The target is a bacterial surface protein of Leyella stercorea, the 26-residue PARCEL repeat-containing domain protein, possibly just one domain of it.

Target sequence: MFFQCYSLTSLDVSNFDTRNVTDMWGMFFNCNILTSLDLSNFDTQNVTDMRYMFTSCVNLATIYASDKFVTTACSEDGKMFSDCKKLVGAVPYDPNRIGKEMANYTTGYFTYKAASGIDAVSTTDNIAAEYYDVNGRRLNAPQKGINIVKRGNITTKVLVK

Starting minibinder: DVLERYQAFRKELYKEYDAEIAELKAKSGGSGPDEDEREAIDEEHAMLGNRFFMKLLEEKANQ

Predicted starting complex, target first:
Amino acid sequence: MFFQCYSLTSLDVSNFDTRNVTDMWGMFFNCNILTSLDLSNFDTQNVTDMRYMFTSCVNLATIYASDKFVTTACSEDGKMFSDCKKLVGAVPYDPNRIGKEMANYTTGYFTYKAASGIDAVSTTDNIAAEYYDVNGRRLNAPQKGINIVKRGNITTKVLVK
Amino acid sequence: DVLERYQAFRKELYKEYDAEIAELKAKSGGSGPDEDEREAIDEEHAMLGNRFFMKLLEEKANQ
């Protein structure tokens, strides 16, 4: 057993450029002390294997992800969220739904957080995210329920539970 | 640096995984490992990958 128990409560992966990563098999396997994990800068466009990625993260309550976290190239997802009994995102954890279909912030276990890359910072971070309700009314902050989030020309629909 | 070392390690583990699966197929007449054997192998490779990743993160935190 290694030093993982102490360092994992504050794991900082925000500076990682994952664009060329193809294999995330077991990346956070058995990180049983983590309570939150910020993957908002993870770009998974080339990741083909996410097997056991979060297996046995028994205390993990929140995973932050951006629009860059996709599963479009992922063909191997076995046991991805097995035994994540405290995990909550758009929906609460269901031990019978543990595959890549739950790796999102709209219908799955992730919570939205915008990426903070340098190219995005130079233009879009100076333009704060604008939140709207389903009727188009501008909001000062995200609200429970469906939010329309606009950053410059990009508009997304985000469900906050 | 951390991620490059991790990715290189995962690529080597994947080569070992592929060779292990291929050898099991050869010894079993092409059928390979059953589902329980496959899951045990997959979980071991998940553990090895995570142990290496956490070692790298620990090393960085101590710098």
């Amino acid at each position: 057993m290694f030093f993982q128990c102490y360092s994992l409560t504050s794991l900082d992966v925000s500076n990682f450029d994952t664009r060329n990563v193809t294999d995330m098999w077991g990346m956070f396997f058995n990180c049983n002390i983590l309570t939150s994990l910020d993957l908002s800068n993870f770009d998974t466009q080339n990741v083909t294997d996410m097997r056991y990625m979060f297996t046995s993260c028994v205390n993990l309550a929140t995973i932050y992800a951006s629009d860059k976290f996709v599963t479009t190239a992922c063909s191997e997802d076995g046991k991805m969220f097995s035994d994540c009994k405290k995990l909550v995102g758009a929906v609460p954890y269901d031990p019978n739904r543990i595959g890549k279909e739950m790796a999102n912030y709209t219908t799955g276990y992730f919570t939205y957080k915008a990426a903070s890359g340098i190219d995005a910072v130079s233009t879009t971070d100076n333009i704060a995210a604008e939140y709207y309700d389903v009727n188009g009314r501008r909001l000062n902050a995200p609200q429970k329920g469906i939010n329309i989030v606009k950053r410059g020309n990009i508009t997304t629909k985000v469900l906050v539970k | 640096d951390v991620l490059e070392r991790y990715q290189a390690f995962r690529k080597e583990l994947y080569k070992e995984y592929d060779a292990e699966i291929a050898e099991l197929k050869a010894k079993s007449g092409g059928s390979g490992p059953d589902e329980d054997e496959r899951e045990a192998i997959d979980e071991e490779h998940a553990m090895l990958g995570n142990r290496f990743f956490m070692k790298l993160l620990e090393e960085k935190a101590n710098q």

Every structure and binding outcome here comes from computation rather than experiment.

## Round 1: positions 42 and 53

The variant carrying p.Asp42Glu and p.Phe53Lys is predicted to lose much affinity. In the binder's second helix, Asp42 forms a salt bridge with target Arg51, while Phe53 rests against target Phe16, Met27 and Phe28. Placing charged lysine in that oily patch is a plausible cost, but the variant has no reliable pose and the swaps are not separated.

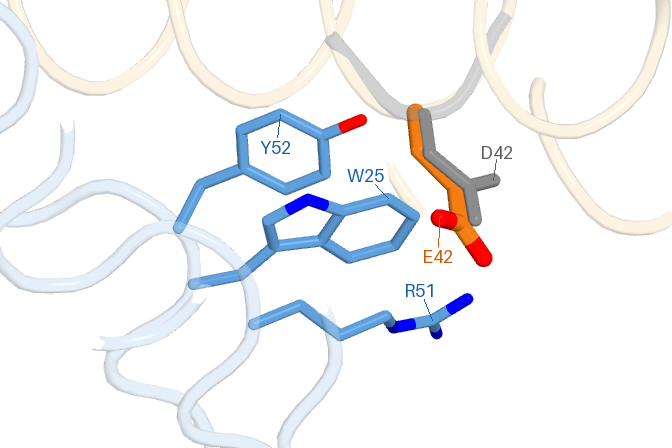
p.Asp42Glu overlaid on the earlier pose near target Trp25, Arg51 and Tyr52, with the old side chain gray, the new orange and target residues blue. Each close-up shows one of several predicted models, with close polar atoms joined by dashes; the text goes by what most predictions agree on, which may be fewer bonds.

## Round 2: positions 38 and 46

With p.Arg38His and p.Ala46Thr, computed binding is far weaker than for the starting design. Binder Arg38 lies near the like-charged target Arg51, and binder Ala46 nestles against target Phe29 and Tyr52. Branched threonine may crowd those rings, outweighing any relief of repulsion, though no dependable pose confirms this.

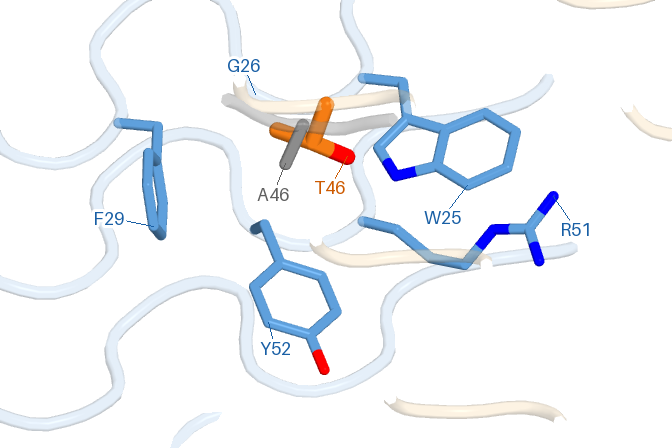
p.Ala46Thr overlaid on the earlier pose near target Trp25, Phe29 and Tyr52.

## Round 3: positions 43 and 54

With p.Glu43Tyr and p.Met54Glu, the binder is expected to bind less tightly. Its Glu43 lies against target Phe29 and Tyr52, and its Met54 grazes target Leu8, Met27 and Phe28. The new pose is uncertain, so either a bulky ring or a charge near nonpolar groups could be responsible.

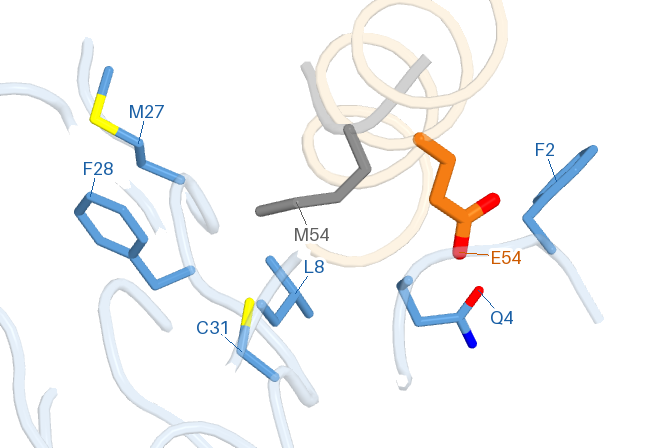
p.Met54Glu overlaid on the earlier pose near target Leu8, Met27 and Phe28.

## Round 4: position 53

Judged against the best design so far, p.Phe53Tyr diminishes predicted binding and leaves the pose unresolved. The swap adds only a hydroxyl, suggesting that the patch formed by target Phe16, Met27 and Phe28 accommodates polar groups poorly.

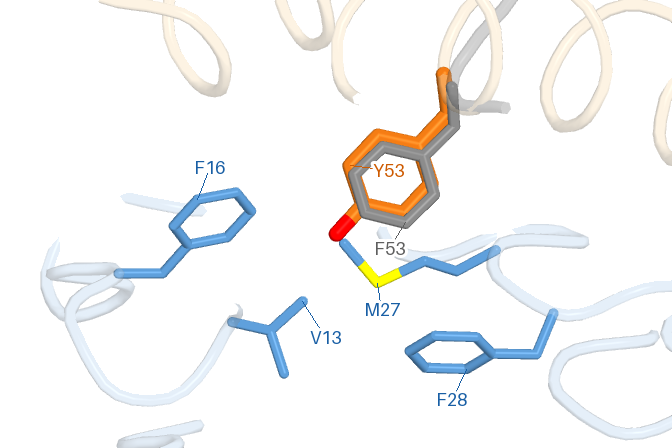
p.Phe53Tyr beside target Phe16, Met27 and Phe28.

## Round 5: position 45

In silico, p.His45Val should leave affinity about the same. Valine contacts target Trp25 as histidine does, so a ring seems unnecessary at this second-helix position. The starting design remains the best so far.

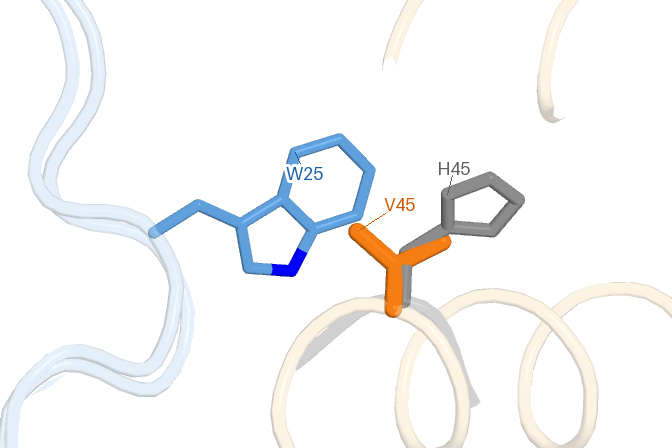
p.His45Val beside target Trp25.

## Round 6: positions 10 and 46

The pair p.Arg10Glu and p.Ala46Ser is predicted to lower affinity sharply. Arg10, in the binder's first helix, lies against target Trp25 and pairs with target Asp23, which glutamate would repel. Serine also brings a hydroxyl toward target Phe29 and Tyr52. Without a trustworthy pose, both explanations remain tentative.

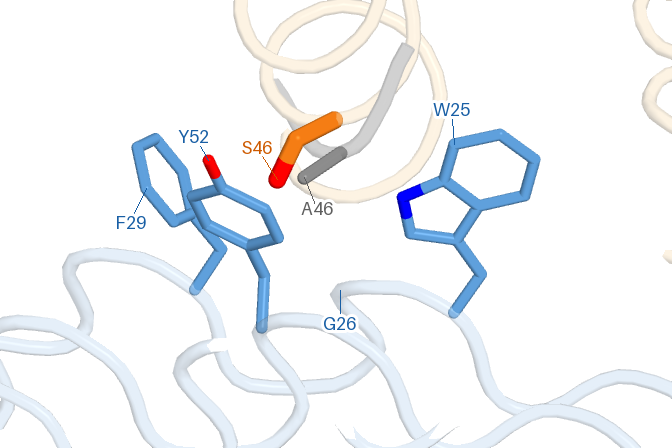
p.Ala46Ser overlaid on the earlier pose near target Trp25, Phe29 and Tyr52.

## Round 7: positions 6 and 43

With p.Tyr6Arg and p.Glu43Met, computed binding is stronger than for the best design so far. In the first helix, arginine keeps tyrosine's contact with target Met27 and adds hydrogen bonds to the backbone of target Asp23 and Trp25. Methionine offers target Phe29 and Tyr52 a nonpolar neighbour in place of an acid. Either could help, and both are carried forward.

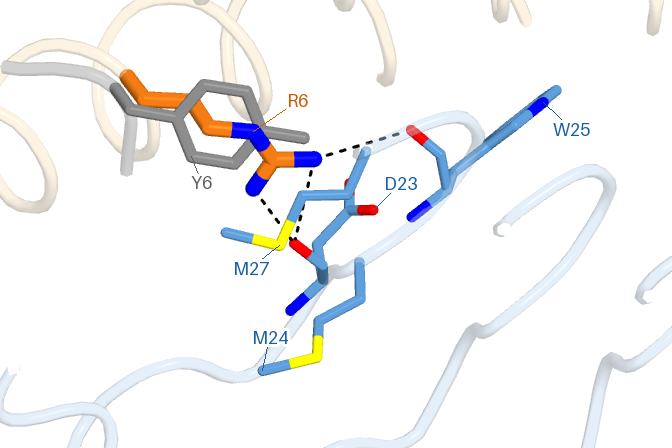
p.Tyr6Arg beside target Asp23, Trp25 and Met27.

## Round 8: position 53

With p.Phe53Leu, the binder is expected to bind less tightly. Leucine still reaches target Met27 but loses target Phe16, and binder Asp42 loses its salt bridge to target Arg51. Being nonpolar is apparently insufficient here: phenylalanine's size and flat shape probably matter too.

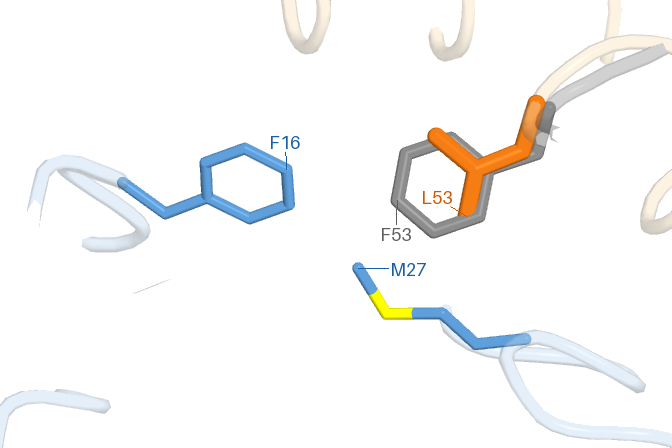
p.Phe53Leu beside target Phe16 and Met27.

## Round 9: position 17

Judged against the best design so far, p.Tyr17Trp improves predicted binding and is kept. This first-helix position stays against target Trp25, but its hydrogen bond to target Arg51 disappears, as does the binder's Asp42 salt bridge. The larger ring may cover target Trp25 better, although the contacts alone do not explain the gain.

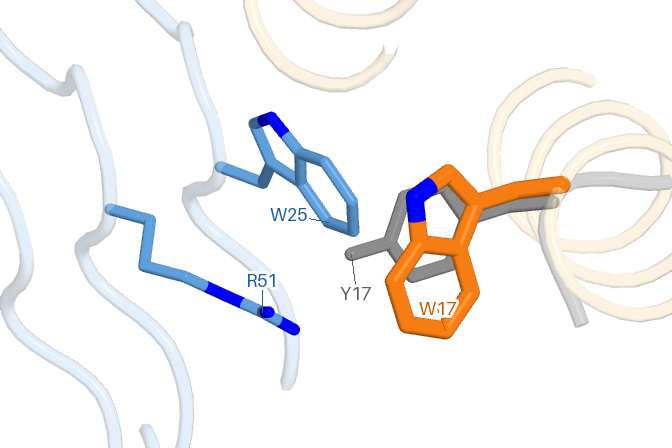
p.Tyr17Trp beside target Trp25 and Arg51.

## Round 10: position 45

In silico, p.His45Ser should lower affinity greatly, and no convincing pose emerges. Binder His45 now only brushes target Trp25, so the size of the loss is surprising. Since valine is tolerated in round 5, serine may simply be too small and polar.

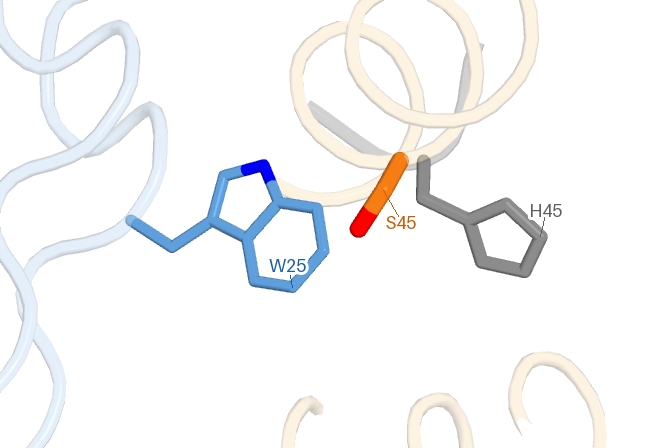
p.His45Ser overlaid on the earlier pose near target Trp25.

## Round 11: positions 39 and 45

The variant with p.Glu39Asp and p.His45Ser is predicted to lose much affinity. Binder Glu39, in the second helix, forms a salt bridge with target Lys79, but the uncertain pose hides what aspartate does. The serine swap alone gives a similar drop and could account for this one.

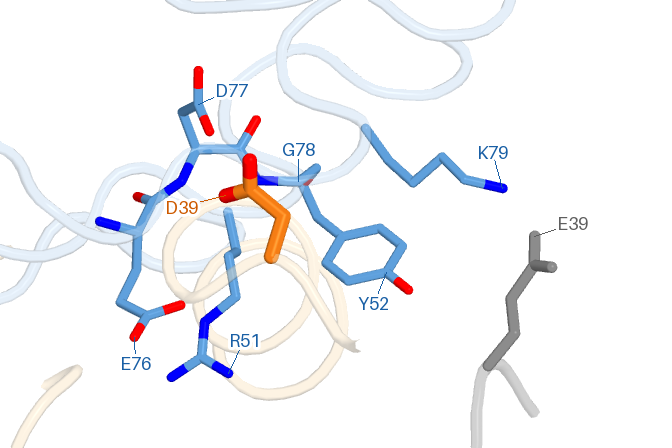
p.Glu39Asp overlaid on the earlier pose near target Tyr52 and Lys79.

## Round 12: positions 25 and 42

With p.Lys25Glu and p.Asp42Glu, computed binding is weaker than for the best design so far. The longer Glu42 keeps aspartate's contacts and adds a salt bridge to target Arg51 and a hydrogen bond to target Tyr52. Binder position 25 has no lasting target contact with either side chain. The contacts leave this loss unexplained.

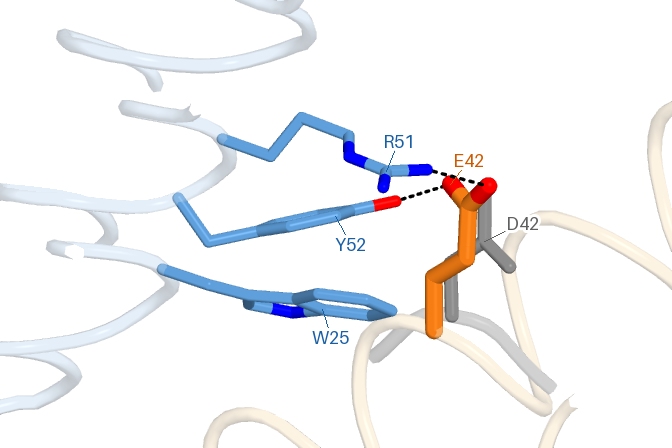
p.Asp42Glu beside target Trp25, Arg51 and Tyr52.

## Round 13: positions 4, 6 and 60

With p.Glu4Ala, p.Arg6Tyr and p.Lys60Ala, the binder is expected to bind far less tightly. Its positions 4 and 60 make no stable target contact before or after. Tyrosine keeps arginine's contacts with target Trp25 and Met27 but loses the hydrogen bond to target Asp23's backbone, making it the likeliest cause.

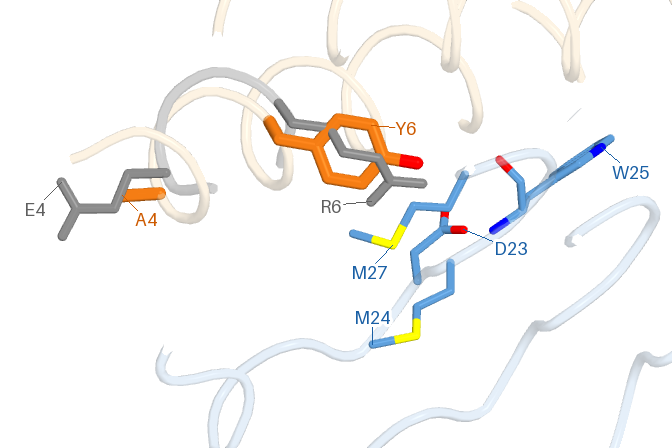
p.Arg6Tyr and p.Glu4Ala, with target Asp23, Trp25 and Met27.

## Round 14: positions 14, 17 and 42

Judged against the best design so far, p.Tyr14Arg, p.Trp17Tyr and p.Asp42Glu together improve predicted binding. In the first helix, Arg14 trades tyrosine's hydrogen bond to target Arg51 for salt bridges with target Asp23 and Asp49. It also sits near Arg51's like charge, which binder Glu42 may offset by pairing with that residue. Glu42 additionally hydrogen-bonds to target Tyr52, while binder Tyr17 stays against target Trp25. All three swaps are carried forward, with the credit undivided.

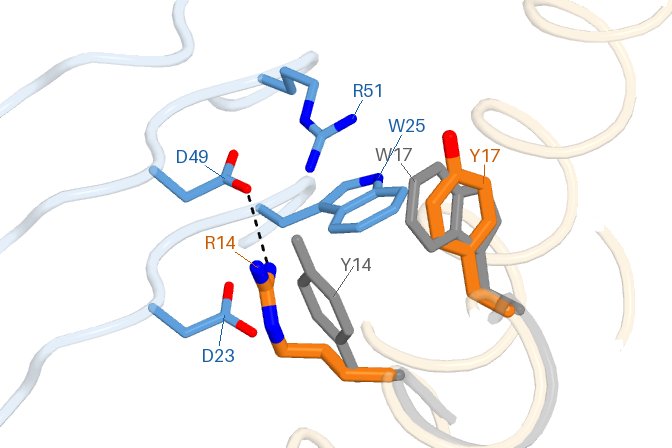
p.Tyr14Arg and p.Trp17Tyr beside target Asp23, Trp25, Asp49 and Arg51.

## Round 15: positions 32 and 39

In silico, p.Gly32Asn with p.Glu39Asp should lower affinity. Where binder Glu39 now only skims target Tyr52 and Lys79, aspartate forms a backbone hydrogen bond and a salt bridge, respectively. However, binder Glu42 loses its hydrogen bond to target Tyr52. Position 32, in the binder's loop, makes no persistent target contact, so any effect there is probably indirect.

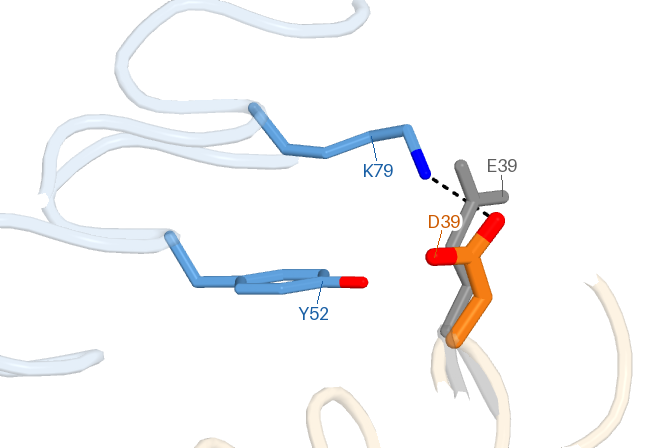
p.Glu39Asp near target Tyr52 and Lys79, with the old binder overlaid on the new pose.

## Round 16: positions 50 and 58

The pair p.Asn50Phe and p.Glu58Val is predicted to lower affinity. In the second helix, phenylalanine keeps asparagine's contact with target Phe29 and reaches target Cys5, Phe28 and Cys31, but cannot hydrogen-bond to target Met27's backbone. Valine loses glutamate's contact with target Phe3. The added packing apparently fails to repay these losses.

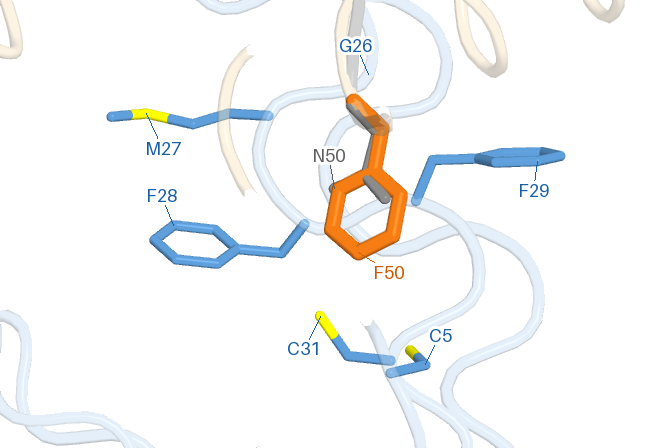
p.Asn50Phe beside target Cys5, Met27, Phe28, Phe29 and Cys31.

## Round 17: position 39

With p.Glu39Asp alone, computed binding roughly matches the best design so far, which stays unchanged. The gains at target Tyr52 and Lys79 recur, perhaps cancelled by binder Glu42's lost hydrogen bond. This points to p.Gly32Asn as the cost in round 15, possibly because the loop needs glycine's flexibility.

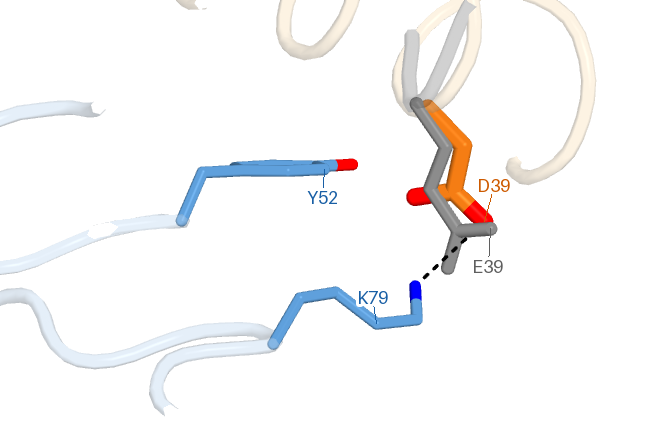
p.Glu39Asp beside target Tyr52 and Lys79.

## Round 18: position 57

With p.Leu57Glu, the binder is expected to bind less tightly. Late in the second helix, leucine's contact with target Phe16 gives way to glutamate against target Leu11, a poor partner for a charge. Binder Gln7 also rearranges its hydrogen bonds, so the cost may extend beyond this site.

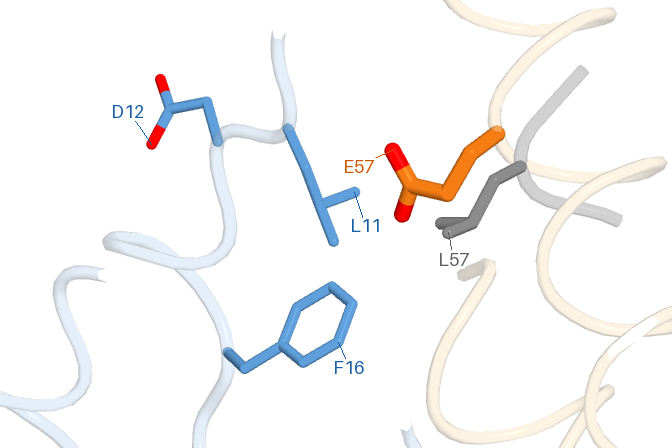
p.Leu57Glu beside target Leu11 and Phe16.

## Round 19: positions 6, 32 and 39

Judged against the best design so far, p.Arg6Tyr, p.Gly32Asn and p.Glu39Asp greatly diminish predicted binding. Tyrosine again loses the hydrogen bond to target Asp23's backbone. The other swaps cause a smaller drop in round 15, so the comparison supports arginine at binder position 6.

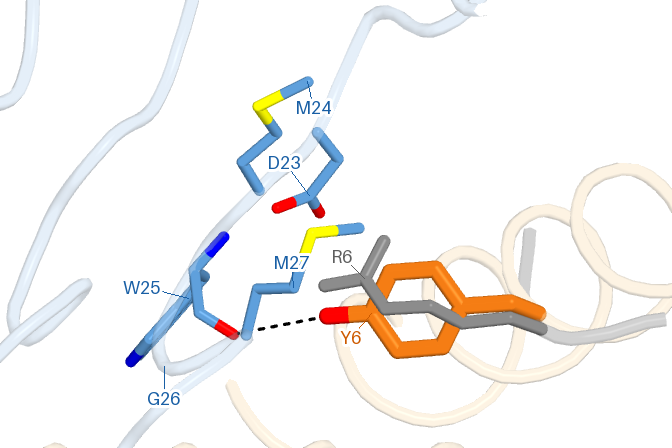
p.Arg6Tyr beside target Asp23, Trp25 and Met27.

## The final design

The best design overall comes from round 14 and is predicted to bind far better than the start, with a confidently modelled interface. Its net swaps are p.Tyr6Arg, p.Tyr14Arg, p.Asp42Glu and p.Glu43Met.

Final sequence: DVLERRQAFRKELRKEYDAEIAELKAKSGGSGPDEDEREAIEMEHAMLGNRFFMKLLEEKANQ

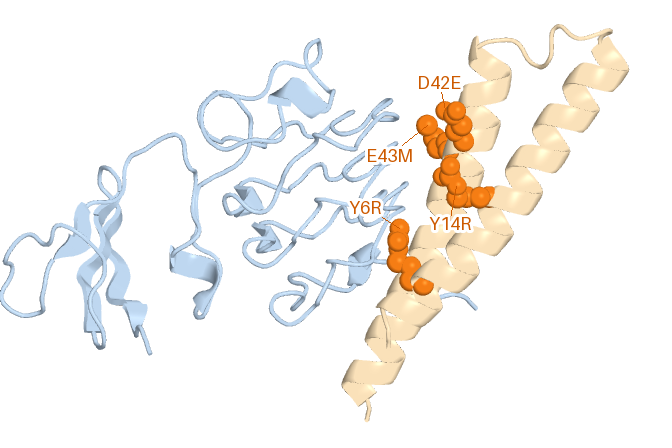
The final complex, with the target pale blue, the binder pale orange and side chains that differ from the start as orange spheres.

## What this target wants

In the binder's first helix, the predictions favor arginines at 6, 10 and 14, which engage the target's backbone and acidic side chains around Asp23 and Asp49. The evidence is clearest for position 6. An aromatic residue at binder position 17 covers target Trp25.

In the second helix, they favor an acid at 42 facing target Arg51, with methionine at 43 and small alanine at 46 against target Phe29 and Tyr52. Binder Asn50 supplies a hydrogen bond to the target's backbone. These preferences come from combined swaps and are less certain. Binder Phe53 and Leu57 suit the nonpolar patch around target Phe16.

The predictions disfavor polar or smaller replacements at binder position 53, glutamate at 57, serine at 45, tyrosine at 6 and probably asparagine at 32. Additional contacts alone do not reliably improve predicted binding.